# Designing an antibody Fv against 50S ribosomal protein L11 methyltransferase

The target is 50S ribosomal protein L11 methyltransferase from a Chloroflexota bacterium.

Target sequence (residues cited without a prefix): MKIDLYIARGDAIAEDALTVIAEGASSAGLDDAAIETIEVASDDEARALRCLGSPTIRVEGLDIEYGEREPPETTSGDRYYSTPEGWRRLPTAGMVAFAIRETRARLGGGS

Starting Fv (heavy chain H: and light chain L:, each numbered sequentially): VH: QVQLKQSGPGLVQPSQSLSITCTVSGFPSTNQMDHWVRQSPGKGLEWLGVITGGGTTFYNTPFTSRLSINKDNSKSQVFFKMNSLQSNDTAIYYCARNLSDDGFVLHYWGQGTLVTVSA VL: DILLTQSPVILSVSPGERVSFSCRASQSISSNLHWYQQRTNGSPRLLIKYASESVDGIPSRFSGSGSGTDFTLSINSVESEDIADYYCQQSFKPPLTFGAGTKLELK

Co-folded model of the target and the binder:
Amino acid sequence: MKIDLYIARGDAIAEDALTVIAEGASSAGLDDAAIETIEVASDDEARALRCLGSPTIRVEGLDIEYGEREPPETTSGDRYYSTPEGWRRLPTAGMVAFAIRETRARLGGGS
Amino acid sequence: QVQLKQSGPGLVQPSQSLSITCTVSGFPSTNQMDHWVRQSPGKGLEWLGVITGGGTTFYNTPFTSRLSINKDNSKSQVFFKMNSLQSNDTAIYYCARNLSDDGFVLHYWGQGTLVTVSA
Amino acid sequence: DILLTQSPVILSVSPGERVSFSCRASQSISSNLHWYQQRTNGSPRLLIKYASESVDGIPSRFSGSGSGTDFTLSINSVESEDIADYYCQQSFKPPLTFGAGTKLELK
């Protein structure tokens, strides 16, 4: 299962984002998650990569917050998540775990 | 220690623009967020918007069409501009900054700029 | 927008008394509630963050409590320098909103 982390160049949140992803993956039973970190150096790169701000996290190509309903606006600037504890720079590990579980169910549900 | 000093005019004609500069001193970090808040007898304390350390802006919905917040890190300055002022925009305008990772907790406040829009 | 309702509008107390300020949110905001003091002709001053967390430089007589929708700021022994307006502010989601304030005065 592929997890992509989009991080603006020089964003200090990068290590904390990796920690939250690892915690969420472990909670969802994905102990060996392959996490690719993608640096976003400009708003032009953000548009090309469909980066929704730093950090953006996708599980098998789907944003963990928006899923298939991604807004069209992109940015290399700071991103905030609507968490149960309020508006935060990082999602909760629970939000990551939920996205992984939903993805696993979708991929396991064959046609 | 962070200190915020505000400058700008106090008297504005109707339909003109307001510009306020907030000069920040101390030990800034890239996670600092600079907010603008106004205070009037009729509406009390009203949040106008914020610019993040990374330069992203969030504006309170009624102001999105006429508010612009910018910054110049080389000068440690934050710029507030609001267009099309009317008499009900008369208020004290504050810049405010967070402490550490408490991005939406307004720890440091400027001295305020009284803006009067003539009737 | 999240509405914060402060009560009462005015508190009149004698020096040395304990006083409590109420702030009620229109929806749960967890602990994302902060308290400010504003003296006449002054800027707001942060007193308590995240409902109950202390702020450096604030006298220990100030404390906060609550979670969800109901929050309280307390001064355990009022001093004359505490004469001010007191505001709550939520940071649960944008726009940031403030209560209308409670005025503290001495009898």

All structures and binding effects described here are predicted, not measured.

## The loops at Glu85 and Asp78

Q: Step 1 changes L:serine 30 to aspartate and L:asparagine 32 to arginine. Both original residues hydrogen-bond to Glu85, L:Asn32 through that residue's backbone, and L:Asn32 also bonds to Arg88. How does the variant fare?

A: It scores far below the starting design, which remains the current lead. No reliable binding pose emerges. Placing aspartate near Glu85 and arginine near Arg88 could cause repulsion, though the two effects cannot be separated.

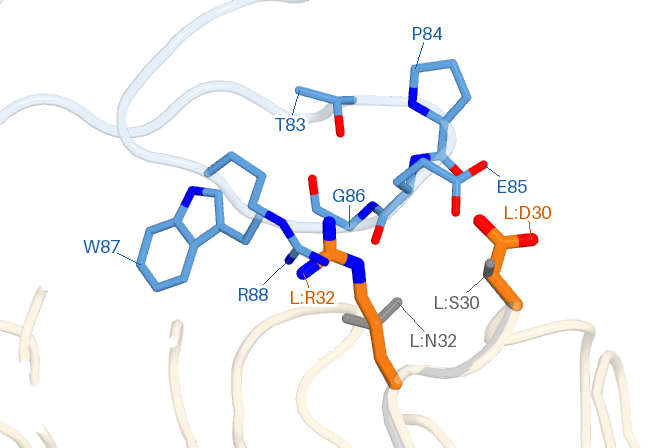
L:Ser30 to aspartate and L:Asn32 to arginine are overlaid on the earlier pose near Glu85 and Arg88, with old side chains gray, new ones orange and target residues blue. Here and below, any dashes link polar atoms that lie close in one sampled model; only those that persist from model to model count as bonds in the text.

Q: In CDR-H2, H:Thr56 hydrogen-bonds to the backbone of Asp78. What happens in step 2, with H:threonine 56 to valine?

A: The variant scores far below the current lead, and its placement becomes uncertain. Valine has threonine's shape but no hydroxyl, so the missing hydrogen bond is the likely cause.

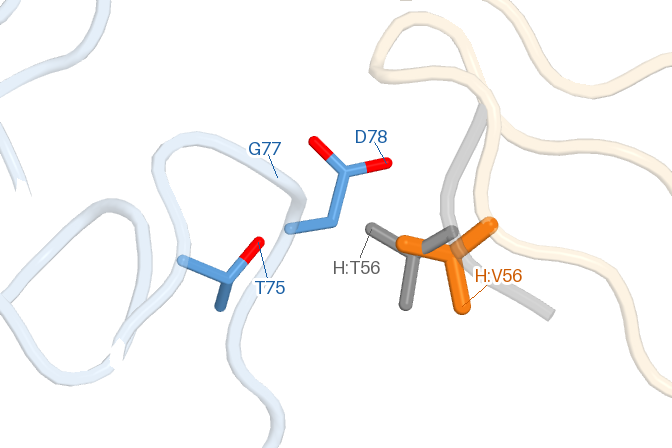
H:Thr56 to valine is shown beside Thr75, Gly77 and Asp78.

Q: Step 3 takes L:phenylalanine 92 to leucine. The CDR-L3 phenylalanine rests against Glu85 and Gly86 and makes a backbone-to-backbone hydrogen bond with Trp87. What follows?

A: This mutation scores far below the lead, with no dependable pose. Leucine could still make the backbone bond, which suggests that the flat phenyl ring matters for covering this loop.

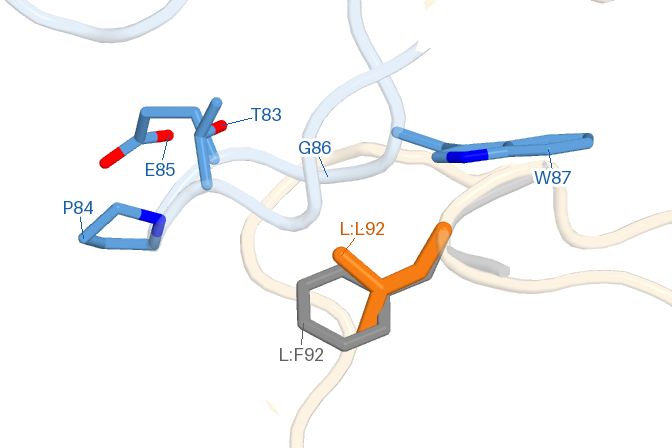
L:Phe92 to leucine is overlaid on the earlier pose near Glu85, Gly86 and Trp87.

## Around Tyr80 and Trp87

Q: Step 4 combines H:phenylalanine 104 to leucine, L:asparagine 32 to tyrosine and L:proline 94 to threonine. H:Phe104 lies against Tyr80 and Trp87, L:Asn32 bonds to Glu85 and Arg88, and L:Pro94 touches Trp87. What is the result?

A: Together they score far below the lead, and the complex cannot be modelled with confidence. Disturbed packing around Trp87 or lost asparagine bonds could each be responsible.

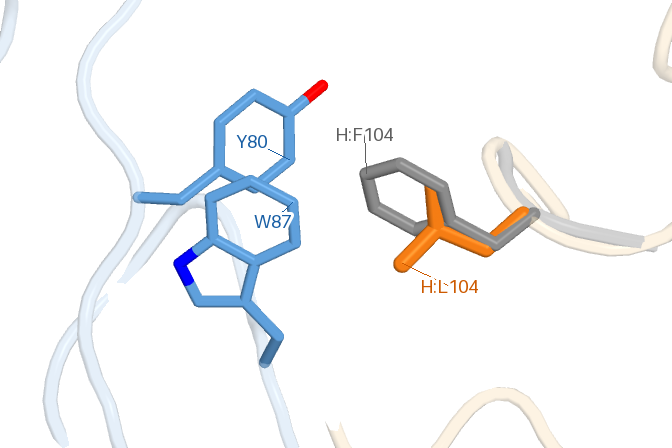
H:Phe104 to leucine is overlaid on the earlier pose beside Tyr80 and Trp87.

Q: Step 5 pairs H:threonine 56 to arginine with L:phenylalanine 92 to histidine, replacing the hydroxyl at Asp78 and the ring over Glu85 and Gly86. How does the pair do?

A: It scores far below the lead and yields no convincing pose. Arginine might seem suited to Asp78, but threonine's partner is the backbone, which probably favors a short donor. Histidine may also be too polar to replace phenylalanine.

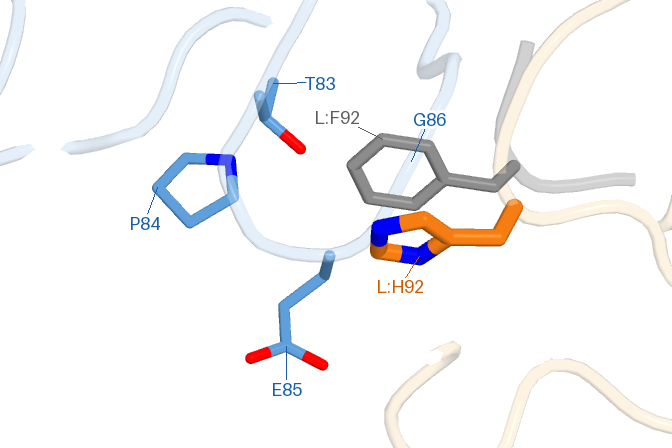
L:Phe92 to histidine is shown near Pro84, Glu85 and Gly86.

Q: Step 6 changes H:phenylalanine 104 to histidine and L:proline 94 to lysine. Both original residues contact Trp87, and H:Phe104 also meets Tyr80. Where does this land?

A: The variant scores far below the lead, its pose unresolved. Both replacements bring polar groups to an aromatic patch that seems to prefer nonpolar partners.

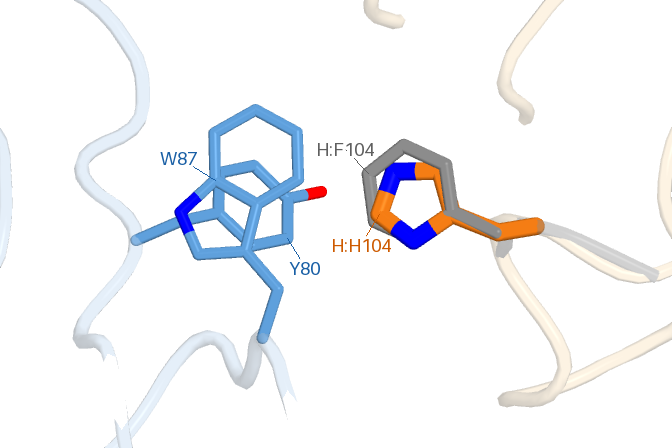
H:Phe104 to histidine is overlaid on the earlier pose next to Tyr80 and Trp87.

Q: In CDR-H1, H:Met33 leans on Tyr80. What does step 7, H:methionine 33 to proline, do?

A: It scores far above the starting design and becomes the current lead. Proline only grazes Tyr80, so the contacts do not explain the gain. It may stiffen the loop or leave more room for the target's ring.

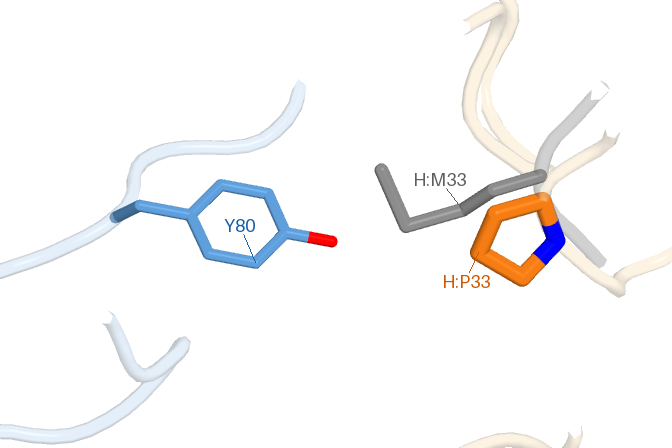
H:Met33 to proline is shown beside Tyr80.

## CDR-H2 and the CDR3 loops

Q: Step 8 makes two mutations, H:threonine 56 to alanine and L:tyrosine 50 to lysine. The threonine bonds to the Asp78 backbone, while the tyrosine brushes Arg88. How do they fare?

A: The pair scores far below the current lead. H:Ala56 hardly reaches Gly77 and Asp78, L:Lys50 makes no consistent contact, and H:Phe58 slips off Tyr80, although H:Gly53 gains a backbone bond to Asp78. The missing hydroxyl is again a suspect, but lysine near Arg88 may contribute.

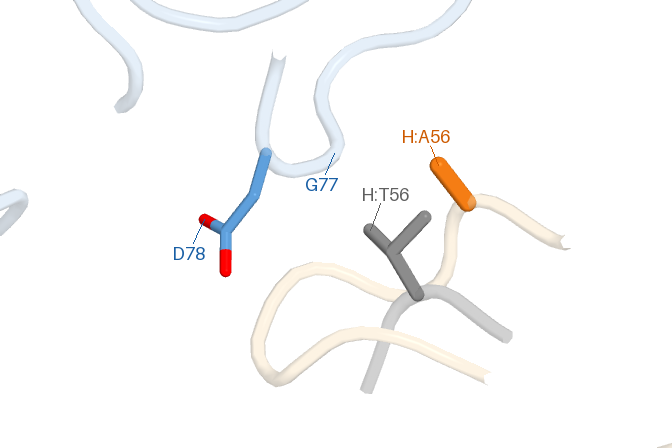
H:Thr56 to alanine is shown with Gly77 and Asp78.

Q: Step 9 changes H:threonine 56 to serine, H:phenylalanine 58 to tyrosine and H:phenylalanine 104 to methionine. The threonine bonds to the Asp78 backbone, and both rings press on Tyr80 and Trp87. What comes of it?

A: This combination scores far above the lead, and all three mutations carry forward. H:Ser56 keeps the bond and sits against Gly77. H:Tyr58 and H:Met104 retain both aromatic contacts, and the tyrosine adds a hydrogen bond to the Tyr80 backbone.

Elsewhere, H:Thr52 loses its bond to Asp78, the backbones of H:Gly53 and H:Asp101 bond to Asp78 and Tyr80 respectively, and L:Leu96 meets Trp87. An extra hydroxyl and a flexible methionine plausibly improve the fit, though this step cannot divide the credit.

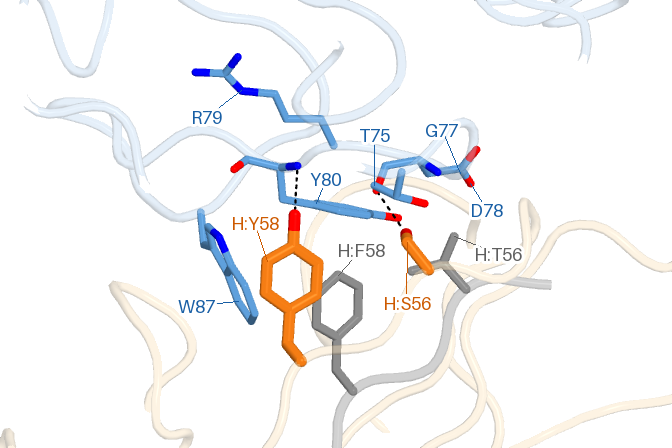
H:Phe58 to tyrosine and H:Thr56 to serine are shown near Gly77, Asp78, Tyr80 and Trp87.

Q: Step 10 takes H:aspartate 102 to tyrosine and L:lysine 93 to arginine. H:Asp102 touches Arg88 and bonds to the Arg89 backbone, while L:Lys93 skims Trp87. What is the outcome?

A: The variant scores above the lead and replaces it. H:Tyr102 lies against Ile13, Asp16, Arg89 and Leu90, hydrogen-bonds to Asp16 and pairs backbones with Arg89. L:Arg93 contacts Ser82 and bonds to the Thr83 backbone, while H:Asp101 loses its bond to Tyr80. Both mutations widen the interface, the tyrosine reaching a target helix, so either may account for the gain.

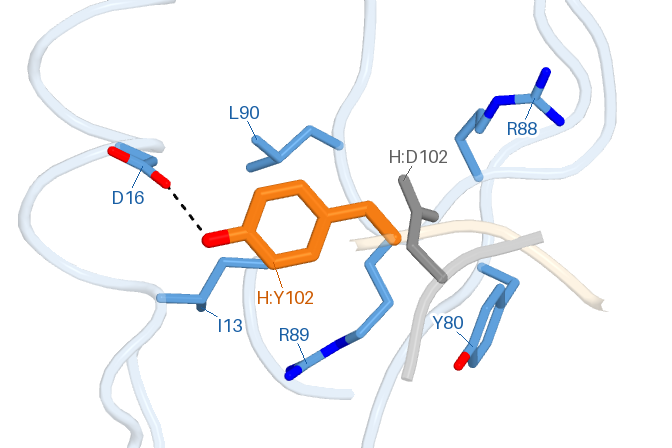
H:Asp102 to tyrosine is shown among Ile13, Asp16, Arg88, Arg89 and Leu90.

Q: H:Ser56 now touches Thr75 and Gly77 while bonding to Asp78, and L:Ser91 has only a glancing contact with Trp87. How does step 11 do, with H:serine 56 to histidine and L:serine 91 to tryptophan?

A: It scores far below the current lead, and no trustworthy pose is found. Either ring could crowd a site that accommodates serine.

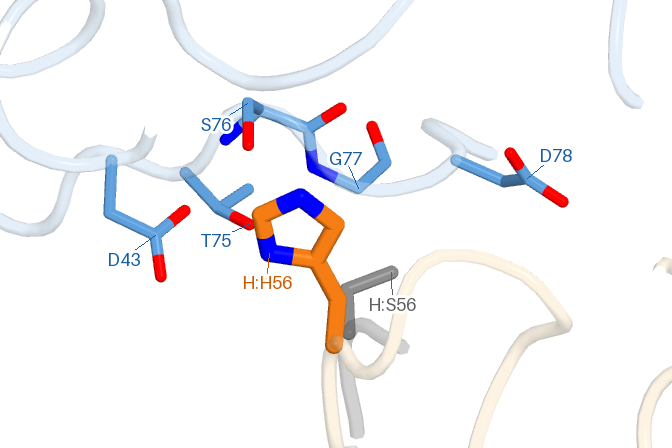
H:Ser56 to histidine is overlaid on the earlier pose near Thr75, Gly77 and Asp78.

## CDR-H3 and its neighbors

Q: H:Met104 nestles against Tyr80 and Trp87. What happens when step 12 changes H:methionine 104 to phenylalanine, the starting residue?

A: This single reversal scores far below the lead. The ring touches the same two residues, and L:Ser30 regains a bond to Glu85. However, H:Tyr102 loses its packing on Asp16 and its backbone pairing with Arg89, and H:Ser56 leaves Thr75. Methionine is thus favored in this background, perhaps because its flexibility lets neighboring contacts settle.

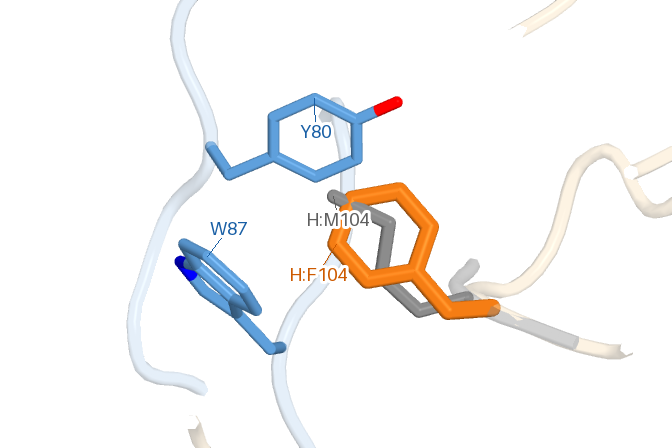
H:Met104 to phenylalanine is shown against Tyr80 and Trp87.

Q: Step 13 changes H:tyrosine 102 to phenylalanine and L:serine 30 to asparagine. The tyrosine spans Ile13, Asp16, Arg89 and Leu90, while the serine lightly touches Pro84 and Glu85. What results?

A: The two score far below the lead. H:Phe102 gives up the tyrosine's contacts and merely brushes Trp87 and Arg88. L:Asn30 bonds to the Pro84 backbone, and H:Ser56 loses Thr75. The hydroxyl probably anchors the ring at Asp16, although its removal is not tested alone.

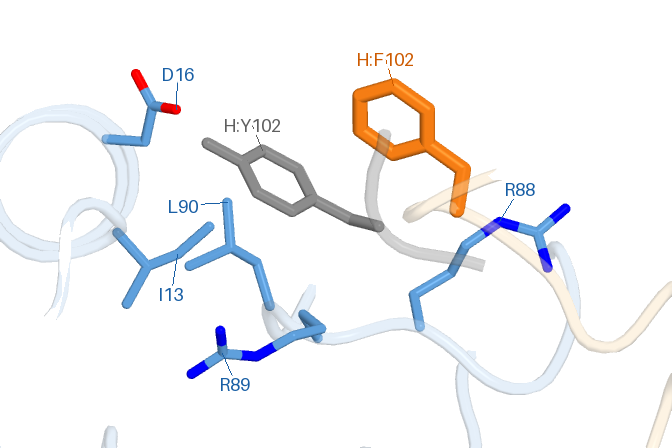
H:Tyr102 to phenylalanine is shown near Ile13, Asp16, Arg89 and Leu90.

## Along the stretch from Thr75 to Leu90

Q: Step 14 pairs H:serine 56 to isoleucine with L:arginine 93 to tyrosine. The old residues bond to the backbones of Asp78 and Thr83 respectively. How does this compare?

A: The variant scores far below the lead. H:Ile56 lies on Thr75, Gly77 and Asp78, and L:Tyr93 on Ser82, but both hydrogen bonds disappear. L:Ser91 gains a backbone bond with Trp87 and L:Phe92 reaches Pro84, apparently too little to compensate.

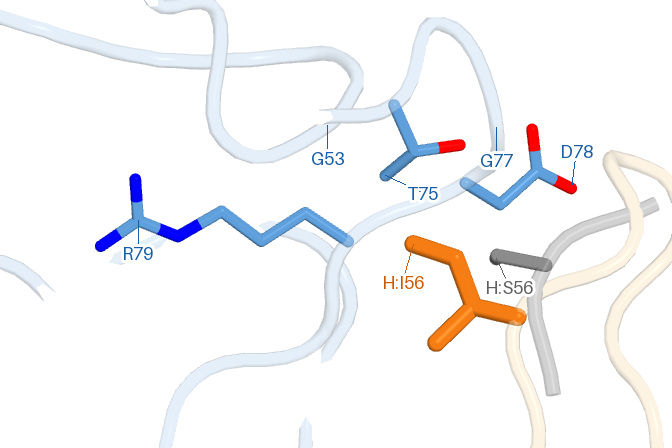
H:Ser56 to isoleucine is shown beside Thr75, Gly77 and Asp78.

Q: In step 15, the mutations are H:threonine 52 to serine and L:serine 91 to phenylalanine. H:Thr52 sits against Asp78 and Tyr80, and L:Ser91 just reaches Trp87. What do they do?

A: They score far below the lead, leaving the pose in doubt. Losing threonine's methyl group may loosen the packing, or a ring at L:91 may be too bulky, as suspected in step 11.

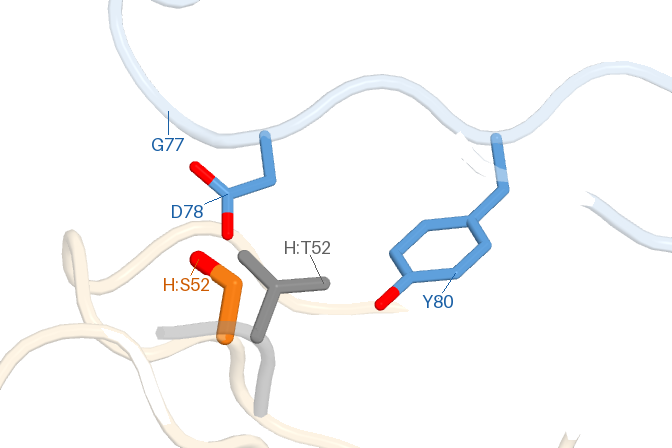
H:Thr52 to serine is overlaid on the earlier pose near Asp78 and Tyr80.

Q: Step 16 changes H:tyrosine 102 to aspartate, H:methionine 104 to phenylalanine and L:arginine 93 to glutamine. The old residues engage, in turn, the patch from Ile13 and Asp16 to Arg89 and Leu90, the Tyr80 and Trp87 rings, and Ser82 and Thr83. What is the effect?

A: The trio scores far below the lead. H:Asp102 contacts Arg88 and bonds to the Arg89 backbone but misses the helix. H:Phe104 keeps both aromatic contacts, L:Gln93 only skims Trp87, and L:Ser30 bonds to Glu85. The narrower interface probably adds to the cost of phenylalanine seen in step 12.

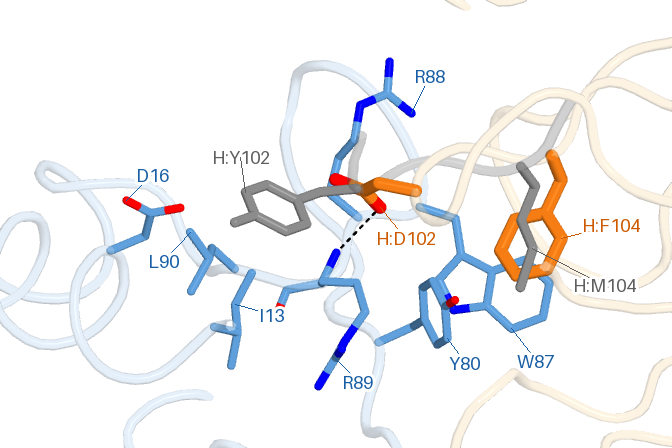
H:Tyr102 to aspartate and H:Met104 to phenylalanine are shown with Ile13, Asp16, Tyr80, Trp87 and Arg89.

Q: The backbone of H:Gly54 hydrogen-bonds to Asp78. How does step 17, H:glycine 54 to aspartate, turn out?

A: It scores far below the lead, without a credible pose. The new carboxylate probably repels Asp78, and any side chain might strain this glycine-rich turn.

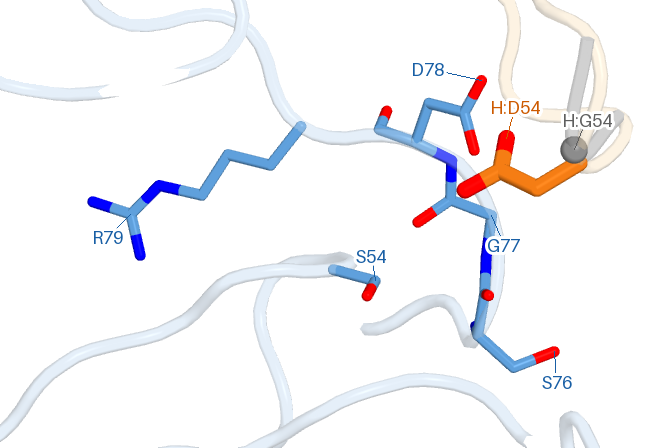
H:Gly54 to aspartate is overlaid on the earlier pose near Gly77, Asp78 and Arg79.

## What this target wants from a binder

The best design comes from step 10 and carries H:Pro33, H:Ser56, H:Tyr58, H:Tyr102, H:Met104 and L:Arg93. It scores far above the start, with a confidently predicted interface.

Final Fv: VH: QVQLKQSGPGLVQPSQSLSITCTVSGFPSTNQPDHWVRQSPGKGLEWLGVITGGGSTYYNTPFTSRLSINKDNSKSQVFFKMNSLQSNDTAIYYCARNLSDYGMVLHYWGQGTLVTVSA VL: DILLTQSPVILSVSPGERVSFSCRASQSISSNLHWYQQRTNGSPRLLIKYASESVDGIPSRFSGSGSGTDFTLSINSVESEDIADYYCQQSFRPPLTFGAGTKLELK

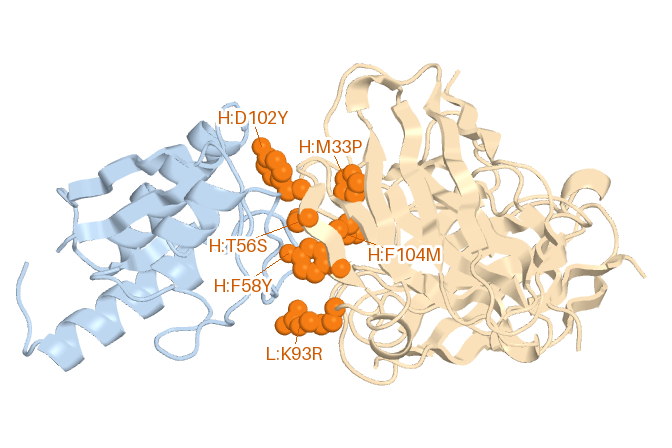
The whole final complex shows the target in pale blue and the binder in pale orange, with side chains that differ from the start as orange spheres.

Around Asp78, the predictions favor small residues: H:Thr52 for packing, H:Gly53 and H:Gly54 for backbone bonds, and a short hydroxyl side chain at H:56. Around Tyr80 and Trp87, they favor largely nonpolar packing from H:Tyr58, flexible H:Met104, L:Pro94 and L:Leu96, with proline at H:33 nearby.

At the edges, the favored residues are H:Tyr102, whose ring and hydroxyl suit Ile13, Leu90 and Asp16, and L:Arg93, which reaches the Thr83 backbone. L:Phe92 covers Glu85 and Gly86, while neutral, polar L:Asn32 bridges Glu85 and Arg88.

The predictions argue against acid at H:54, loss of the hydroxyl at H:56, a smaller replacement for L:Phe92 and a return to phenylalanine at H:104. Less certainly, since these mutations are only tested in combination, they also disfavor bulky rings at L:91, like charges facing Glu85 or Arg88, and loss of the H:Tyr102 hydroxyl.